Nanobody designs against a bacterial ribbon-helix-helix domain-containing protein

Target: MLTTTRFLPPEAVMCDIYASTDPSLYQSVARSVRIGGVVTSIKVERHFWQILEDIAAEGGLSLPQFLTQLHDEVIERRGEIGNFASLLRVVCATYLNRQLKP

Starting nanobody (numbered sequentially, as is the target): QVQLVESGGGSVQAGGSLRLSCAASGSTPSIFLYGWFRQAPGKEREGVAALNALLGFPYYADSVKGRFTVSLDNAKNTVYLQMNSLKPEDTALYYCAAGAFGLRDLLREERYNYWGQGTQVTVSA

Co-folded model of the target and the binder:
């Protein structure tokens, strides 16, 4: 009688999944964005740009509009922007975490 | 179809405290903005507090700053309004509201697509 298999893929399949990750997803990509009348260069990995576009679209905003509003809110609250690329990665992580709630 | 249910209202003497809760259910993954509004009899509904879930930045009306605190429990999809040092002027029907996204003008009703039924808060002198 056949035994039920586990929910998780075999170890070999998991290795293939990680090894086959498209390298372009973690390539750093610099994009010029107009923020408050100033063109700003922002550099984050391609995968994060894809997530940021999803966030903006859910809010009915273009990506530049989303980034401008986010930038301005952080300045208003903290008095400075700091490492904006790092903030954007954290925003992406927060967004994905809310998507994964049971 | 987002549903919001407020609870925690009641009567309290001036100087007292209450904590309002708003449980959100339905298509919550697209909800990143929460707000608290209130309406006293014969007055227009006004924004009291708001929270953007992506940044965690709270907003407060000037009349409640330092006395009220908005917070979110992500695990329970529940937003809270802790109301301290309550005054008779805080007497109102309090509504929870939710919206998809917003970073500006968060105490304006136009930002919110979903509304609860309201919970009464009464503060006696």
């Amino acid at each position: 009688m056949l035994t039920t298999t586990r929910f998780l893929p075999p170890e070999a399949v998991m290795c293939d999944i990680y090894a086959s990750t498209d390298p372009s997803l973690y390539q750093s990509v610099a994009r010029s964005v107009r923020i408050g009348g100033v063109v700003t260069s922002i550099k984050v990995e391609r995968h994060f740009w894809q997530i940021l576009e999803d966030i903006a679209a859910e809010g009915g905003l273009s990506l530049p509009q989303f980034l401008t509003q986010l930038h301005d809110e952080v300045i208003e609250r903290r008095g400075e922007i700091g490492n904006f690329a790092s903030l954007l990665r954290v925003v992406c992580a927060t967004y994905l975490n809310r998507q994964l709630k049971p | 179809q987002v549903q919001l249910v407020e609870s925690g209202g009641g009567s309290v003497q001036a100087g007292g405290s209450l904590r309002l809760s708003c449980a959100a259910s339905g298509s919550t993954p697209s909800i990143f903005l929460y707000g608290w509004f209130r309406q006293a009899p014969g007055k227009e509904r006004e924004g009291v507090a708001a929270l953007n879930a992506l940044l965690g930045f709270p907003y407060y009306a000037d009349s409640v700053k330092g006395r009220f605190t908005v917070s979110l429990d992500n695990a329970k999809n529940t937003v809270y309004l802790q109301m301290n040092s309550l005054k008779p002027e805080d007497t109102a029907l309090y509504y929870c509201a939710a919206g998809a996204f917003g970073l500006r003008d968060l105490l304006r009703e136009e930002r919110y697509n979903y509304w609860g039924q309201g919970t009464q808060v009464t503060v006696s002198a």

All structures and effects on binding described here come from computation, with no experimental measurement behind them.

1. The binder changes Ile31Lys, Phe57Gly and Ala100Ile are predicted to be strongly deleterious, so the starting design remains the incumbent. Phe57 in CDR2 lies against target Glu73, Val74 and Arg77, which glycine has no side chain to cover. Lys31 also puts a positive charge near target Arg98. Either may hurt, but the variant cannot be placed reliably.

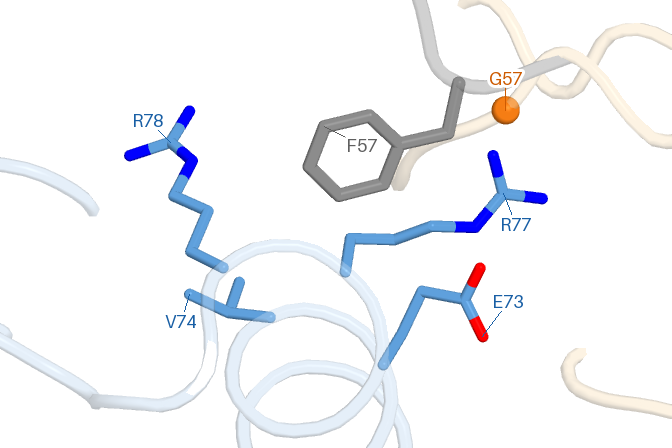
Phe57Gly, overlaid on the earlier pose, is shown with target Glu73, Val74, Arg77 and Arg78 (old side chain gray, new orange, target blue). Throughout, dashed lines are the polar contacts of just the one model drawn; the text goes by what most predictions agree on, which may be fewer bonds.

2. Pro29Ser, Ser30Asn and Phe101Ile have a neutral predicted effect and are not kept. In CDR3, Phe101 contacts target Gly59, Leu61 and Phe66, whereas Ile101 meets Ile55, Glu58 and Tyr95. In CDR1, Asn30 adds a hydrogen bond to target Gln99. The contacts shift without a net gain.

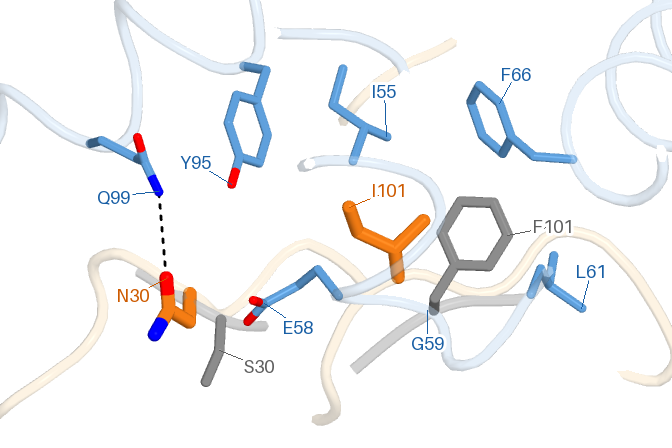
Phe101Ile and Ser30Asn appear with target Ile55, Glu58, Phe66, Tyr95 and Gln99.

3. With Tyr34Phe, Leu55Arg, Phe57Ser and Tyr59Lys, the design is predicted to bind much worse and is dropped. No dependable pose emerges. In the incumbent, Tyr34 and Tyr59 hydrogen-bond to target Arg98 and Glu73, respectively, and Leu55 rests on target Leu70. Losing both hydroxyls while making hydrophobic CDR2 positions polar plausibly removes too much.

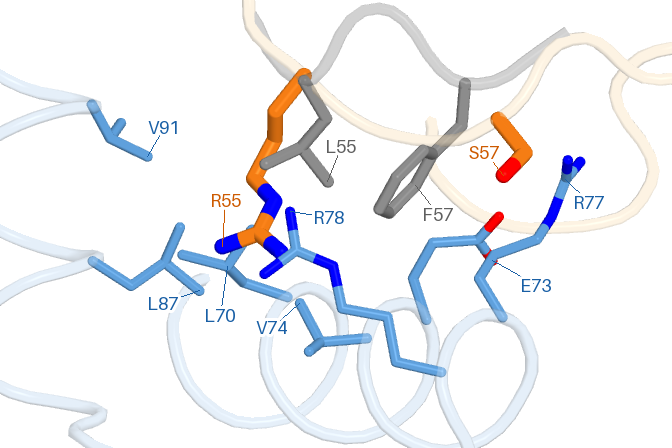
Leu55Arg and Phe57Ser, overlaid on the earlier pose, are shown with target Leu70, Glu73, Val74 and Arg77.

4. For Pro29Thr, Phe32Trp, Leu54Arg and Tyr59Trp, the predicted effect is strongly negative, and the incumbent stays. Leu54 sits against target Thr94 and Tyr95, where a charge may be hard to bury, and Trp59 lacks the hydroxyl suited to target Glu73. The uncertain pose leaves the cause open.

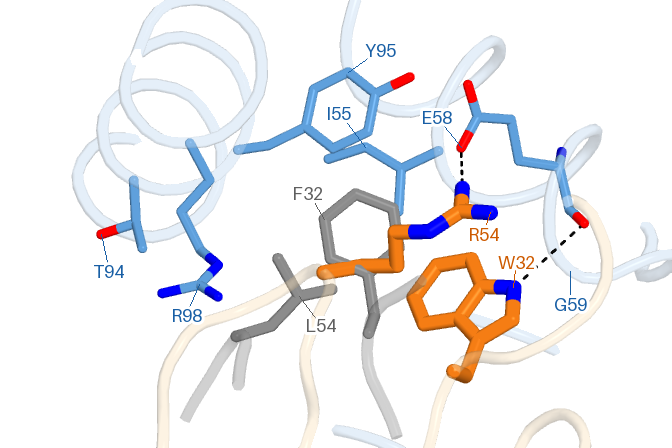
Phe32Trp and Leu54Arg are drawn with target Glu58, Thr94, Tyr95 and Arg98.

5. Ile31Thr, Phe32Trp, Ala53Leu and Phe101Ile are predicted to be beneficial, and this design becomes the incumbent. Trp32 keeps the phenylalanine's contacts with target Tyr95 and Arg98, adds Thr94, and hydrogen-bonds to Glu58, as its indole NH allows. Ile101 nestles against target Ile55, Glu58, Gly59 and Tyr95, while the unchanged Leu54 now reaches target Phe66 and Val91. Target Arg98 loses its hydrogen bond with binder Tyr34, keeps one with the backbone at position 31 and gains one with the Thr28 backbone. Leu53 only grazes the target. Better hydrophobic fit may explain the gain, though no change is isolated.

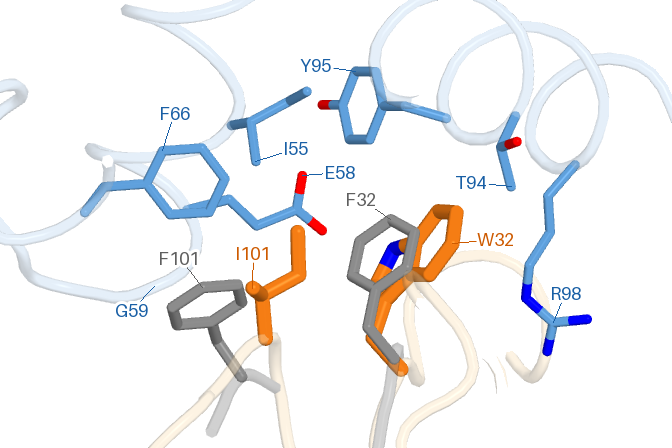
Phe101Ile and Phe32Trp appear with target Ile55, Glu58, Thr94, Tyr95 and Arg98.

6. The design carrying Leu53Phe, Leu54Gly and Leu103Phe is predicted to bind far worse and is set aside. Gly54 gives up the side chain that meets target Phe66 and Val91, and Phe103 puts a rigid ring where leucine fits against target Phe66, Gln69 and Leu70. A cavity and crowding are both possible, but there is no trustworthy pose to check.

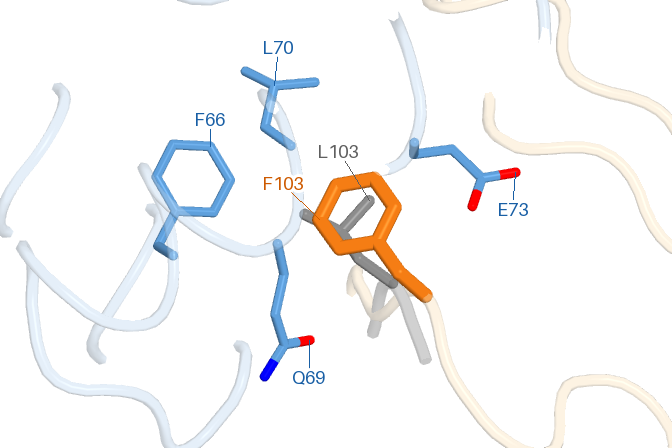
Leu103Phe is shown with target Phe66, Gln69, Leu70 and Glu73.

7. Thr28Ile, Thr31Ile and Trp32Phe are predicted to be neutral, leaving the incumbent in place. Phe32 retains target Tyr95 and Arg98 but loses the bond to Glu58. Ile28 loses its backbone bond to target Arg98, Ile31 keeps its own, and framework Asn74 gains a backbone bond to target Lys101. The tryptophan's hydrogen bond thus appears dispensable in this combination.

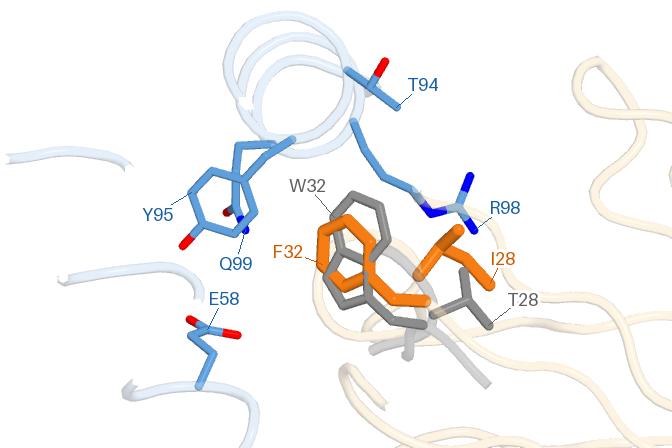
Trp32Phe and Thr28Ile are drawn with target Glu58, Tyr95 and Arg98.

8. Tyr59Leu, Ala100Thr, Ile101Val and Leu103Thr have a large negative predicted effect and are discarded. Leu59 cannot hydrogen-bond to target Glu73, while Val101 and Thr103 shorten the CDR3 side chains facing target Ile55 and Leu70, respectively. The pose is unresolved, but the interface may be weakened in several places at once.

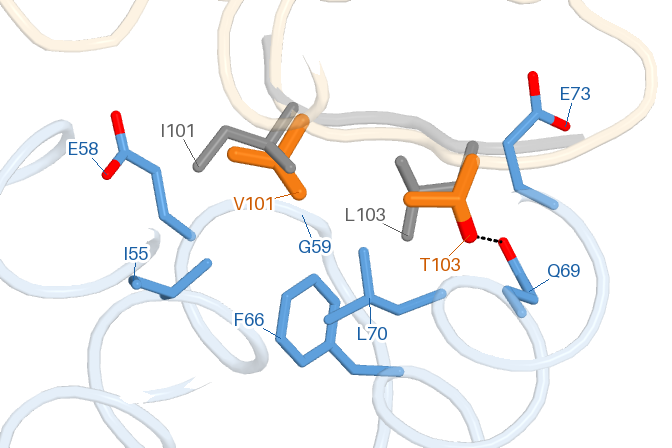
Ile101Val and Leu103Thr appear with target Ile55, Glu58, Phe66 and Leu70.

9. With Pro29Ser, Trp32Ser, Phe57Tyr and Pro58Thr, the design is predicted to bind worse, and the incumbent holds. Ser32 makes no lasting contact with the target. Binder Leu54 also loses target Phe66 and Val91, and binder Ile101 loses target Tyr95, suggesting that the ring at 32 supports neighbouring contacts. Tyr57 keeps target Arg77 but trades Val74 and Arg78 for Glu73. Thr58 preserves the backbone bond to target Arg77.

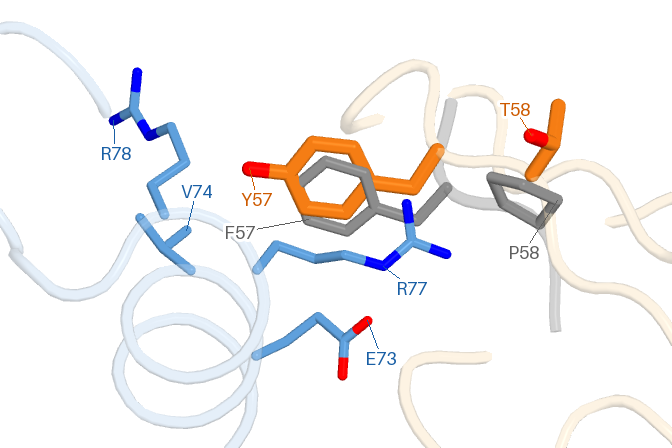
Phe57Tyr and Pro58Thr are shown with target Glu73, Val74, Arg77 and Arg78.

10. Ser30Asp, Leu54Ile, Ile101Leu and Leu103Ala are predicted to be highly deleterious and are not adopted. Ala103 removes most of the side chain lying on target Phe66, Gln69 and Leu70, and Asp30 brings a like charge near target Glu58. The leucine and isoleucine swaps preserve size but move the branch point, which can matter in a tight site. No reliable structure distinguishes these explanations.

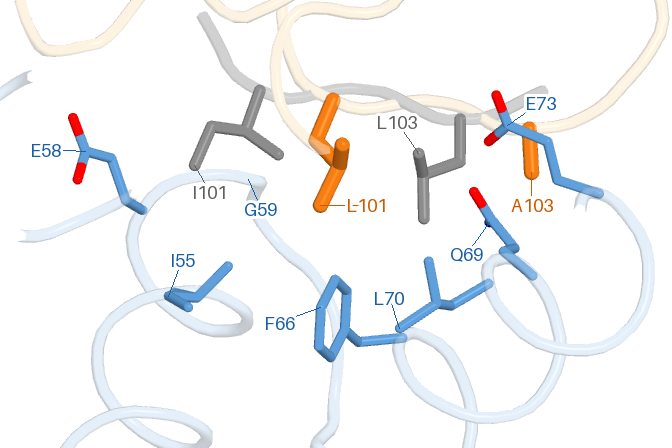
Ile101Leu and Leu103Ala are drawn with target Ile55, Glu58, Phe66 and Leu70.

11. For Pro58Phe, Leu103Tyr and Arg104His, the predicted effect is negative, so the incumbent is retained. Arg104 forms a salt bridge with target Asp72, which a shorter, mostly uncharged histidine is unlikely to reproduce. Tyr103 also brings bulk and a hydroxyl toward target Phe66 and Leu70. These remain inferences, since the variant's placement is doubtful.

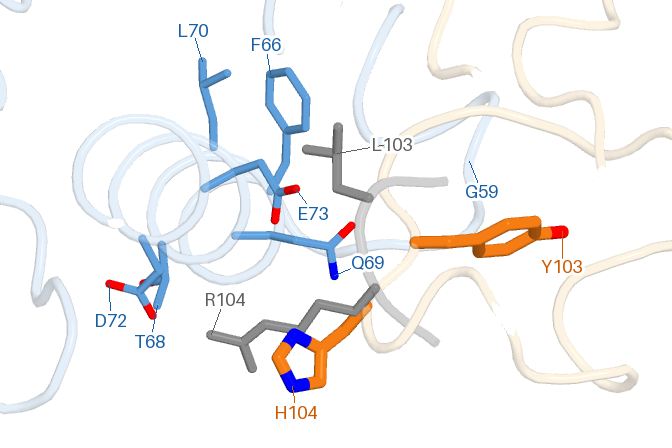
Leu103Tyr and Arg104His appear with target Phe66, Gln69, Leu70 and Asp72.

12. The combination of Trp32Tyr, Leu53Phe and Ile101Phe is predicted to bind much worse and is dropped. Rings replace both Ile101, against target Ile55 and Tyr95, and Leu53, near target Thr94 and Arg98, and no credible pose results. The starting design accommodates Phe101, so Phe53 (also present in design 6), Tyr32 or their combined crowding may be responsible.

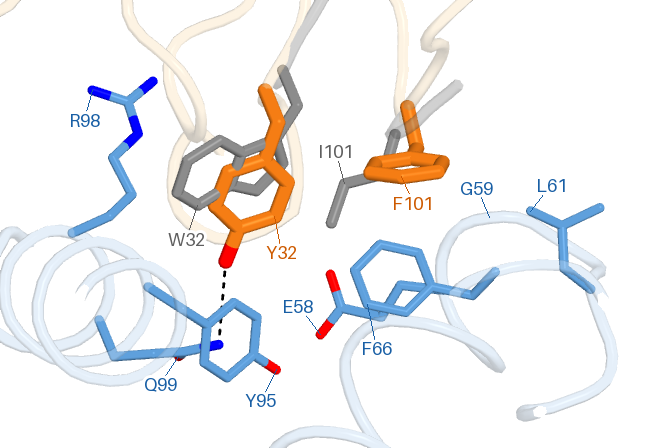
Trp32Tyr and Ile101Phe are shown with target Glu58, Leu61, Phe66, Tyr95 and Arg98.

13. Pro29Ser, Ala100Pro and Asp105Gly have a positive predicted effect, giving a new incumbent. Pro29 contacts target Pro102, whereas Ser29 merely brushes target Arg98. Neither Pro100 nor Gly105 holds a contact, so the interface does not explain the gain. Proline might restrain CDR3, and removing Asp105 might ease repulsion from the acidic target helix nearby.

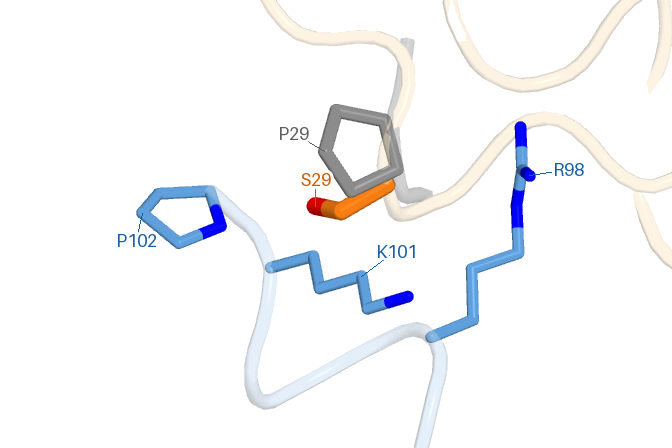
Pro29Ser is drawn with target Arg98, Lys101 and Pro102.

14. Ser30His, Leu54Ala, Phe57Leu and Ile101Tyr are predicted to be severely deleterious, and the incumbent stands. Ala54 is probably too short to reach target Phe66 and Val91, Leu57 removes the ring beside target Arg77 and Arg78, and Tyr101 adds bulk near target Ile55. The model offers no firm pose for apportioning the loss.

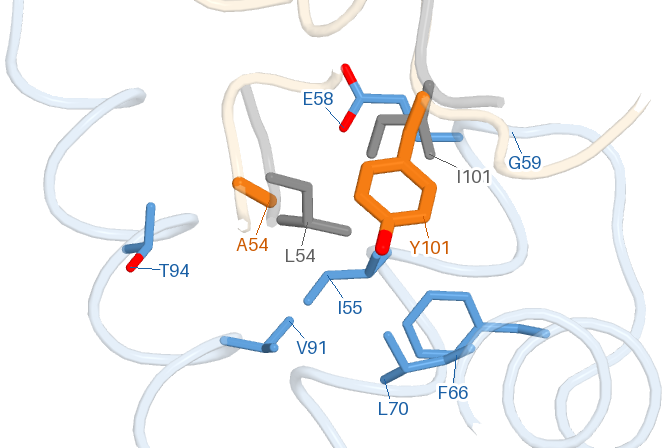
Ile101Tyr and Leu54Ala appear with target Ile55, Glu58, Phe66 and Val91.

15. With Gly102Ala, Leu106Ala and Glu109Pro, the design is predicted to bind better and becomes the incumbent. None of these CDR3 positions touches the target consistently, before or after, so the contacts supply no explanation. Replacing glycine and adding proline both restrict the backbone, which may help present binder Ile101, Leu103 and Arg104.

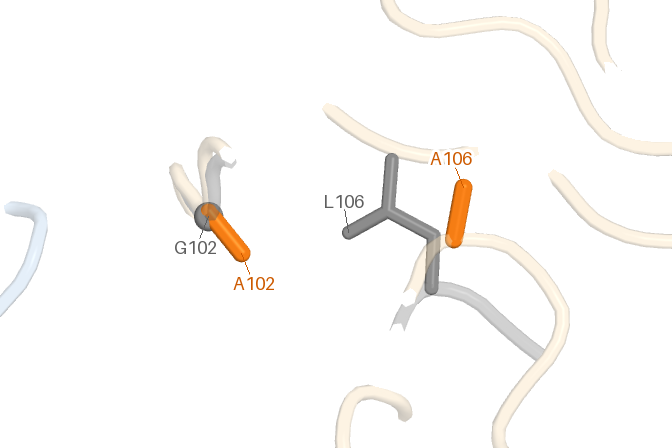
Gly102Ala and Leu106Ala are shown, with no target residue close enough to draw.

16. The predicted effect of Leu55Thr, Phe57Ala and Tyr59His is negative, and they are not kept. Thr55 only skims target Leu70. Ala57 retains target Arg77 but loses Glu73, Val74 and Arg78. His59 still hydrogen-bonds to target Glu73, yet lacks the tyrosine's packing against Glu73 and Arg77. Keeping the hydrogen bond apparently does not compensate for covering less surface.

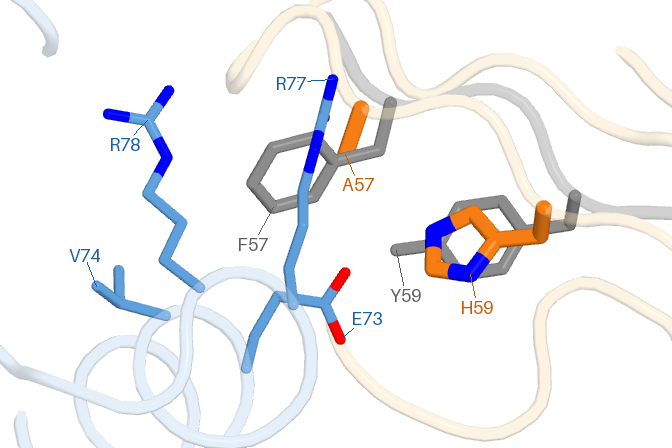
Phe57Ala and Tyr59His are drawn with target Glu73, Val74, Arg77 and Arg78.

17. Tyr34Phe, Leu54Val and Phe57His yield a design predicted to bind far worse, so the incumbent stays. Tyr34 has only a marginal contact with target Arg98 by now, which points toward the other changes, although the pose is undetermined. Val54 has less reach toward target Phe66 and Val91, and His57 offers target Val74 a smaller, more polar ring.

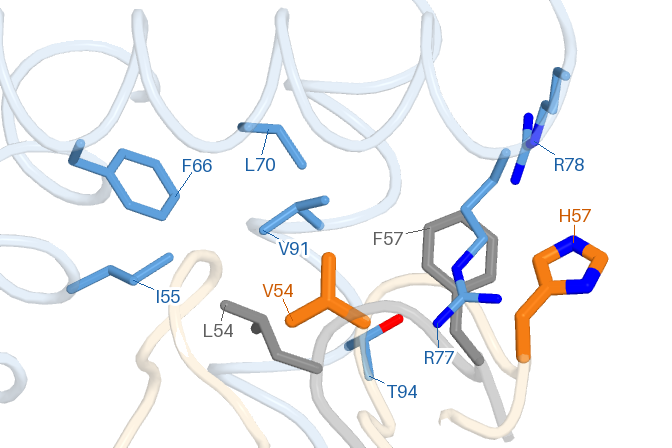
Phe57His and Leu54Val appear with target Phe66, Arg77, Arg78 and Val91.

18. Ser29Pro, Leu54Ser, Phe57Tyr and Leu103Phe are predicted to be strongly deleterious and are set aside. Pro29 and Tyr57 each occur in earlier designs with a defined pose, which this one lacks. The likelier causes are the small, polar Ser54 and the larger Phe103, both replacing leucines that contact target Phe66.

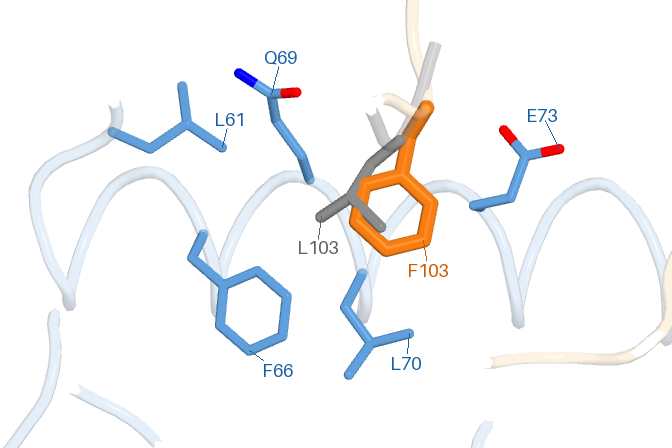
Leu103Phe is shown with target Leu61, Phe66, Gln69, Leu70 and Glu73.

19. For Thr28Tyr, Ser29Val and Leu54Gln, the predicted effect is sharply negative, and the incumbent is unchanged. Gln54 presents a polar amide to target Phe66 and Val91, where it would probably lack hydrogen-bond partners. Tyr28 may also disturb the backbone bond to target Arg98. No convincing pose is available to confirm either.

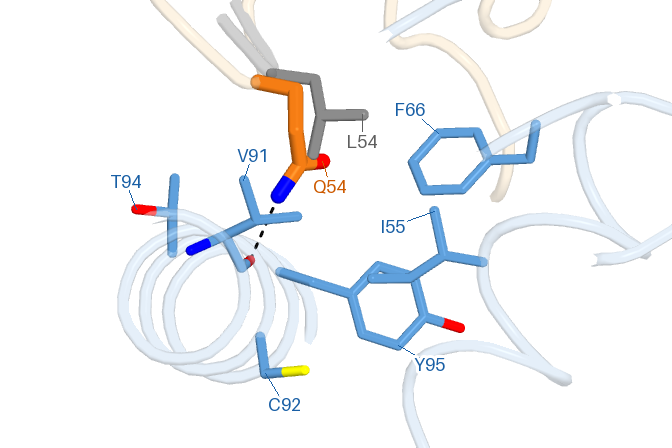
Leu54Gln is drawn with target Ile55, Phe66, Val91 and Tyr95.

The best overall is design 15, which combines the changes from designs 5, 13 and 15. It is predicted to bind far better than the start, with moderate confidence in the modelled interface.

Final nanobody: QVQLVESGGGSVQAGGSLRLSCAASGSTSSTWLYGWFRQAPGKEREGVAALNLLLGFPYYADSVKGRFTVSLDNAKNTVYLQMNSLKPEDTALYYCAAGPIALRGALRPERYNYWGQGTQVTVSA

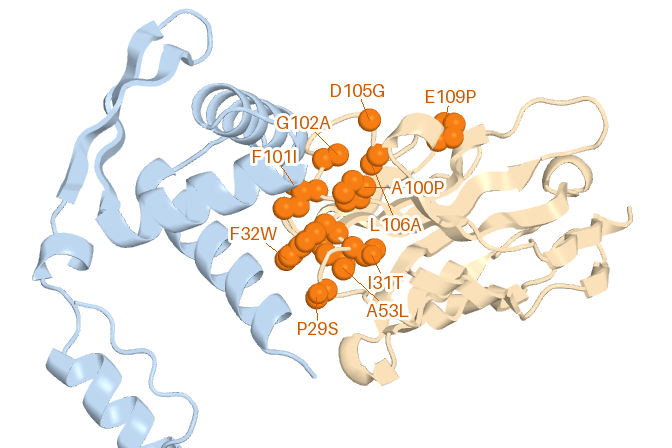
The final complex shows the target in pale blue, the binder in pale orange and side chains differing from the start as orange spheres.

The predictions favor a hydrophobic centre on the binder: Leu54 against target Phe66 and Val91, Leu55 against Leu70, Leu103 against Phe66, Gln69 and Leu70, and Ile101 against Ile55 and Tyr95. Every design replacing Leu54 is predicted to bind far worse, and every one replacing Leu103 worse or far worse, although other changes always accompany these.

Around that centre, the predictions favor aromatic side chains: tryptophan or phenylalanine at 32 over target Tyr95 and Arg98, Phe57 across target Val74, Arg77 and Arg78, and Tyr59 hydrogen-bonded to target Glu73. Binder Arg104 complements target Asp72, Glu73 and Glu76. The bonds from binder positions 28 and 31 to target Arg98, and from 58 to Arg77, use the backbone and seem less dependent on side-chain identity.

The modelled results argue against shrinking the aromatics, putting polar or charged groups at 54 or 55, and placing rings at 53 or 103. They favor exploring CDR3 positions that make no direct contact, while keeping the contacting side chains intact.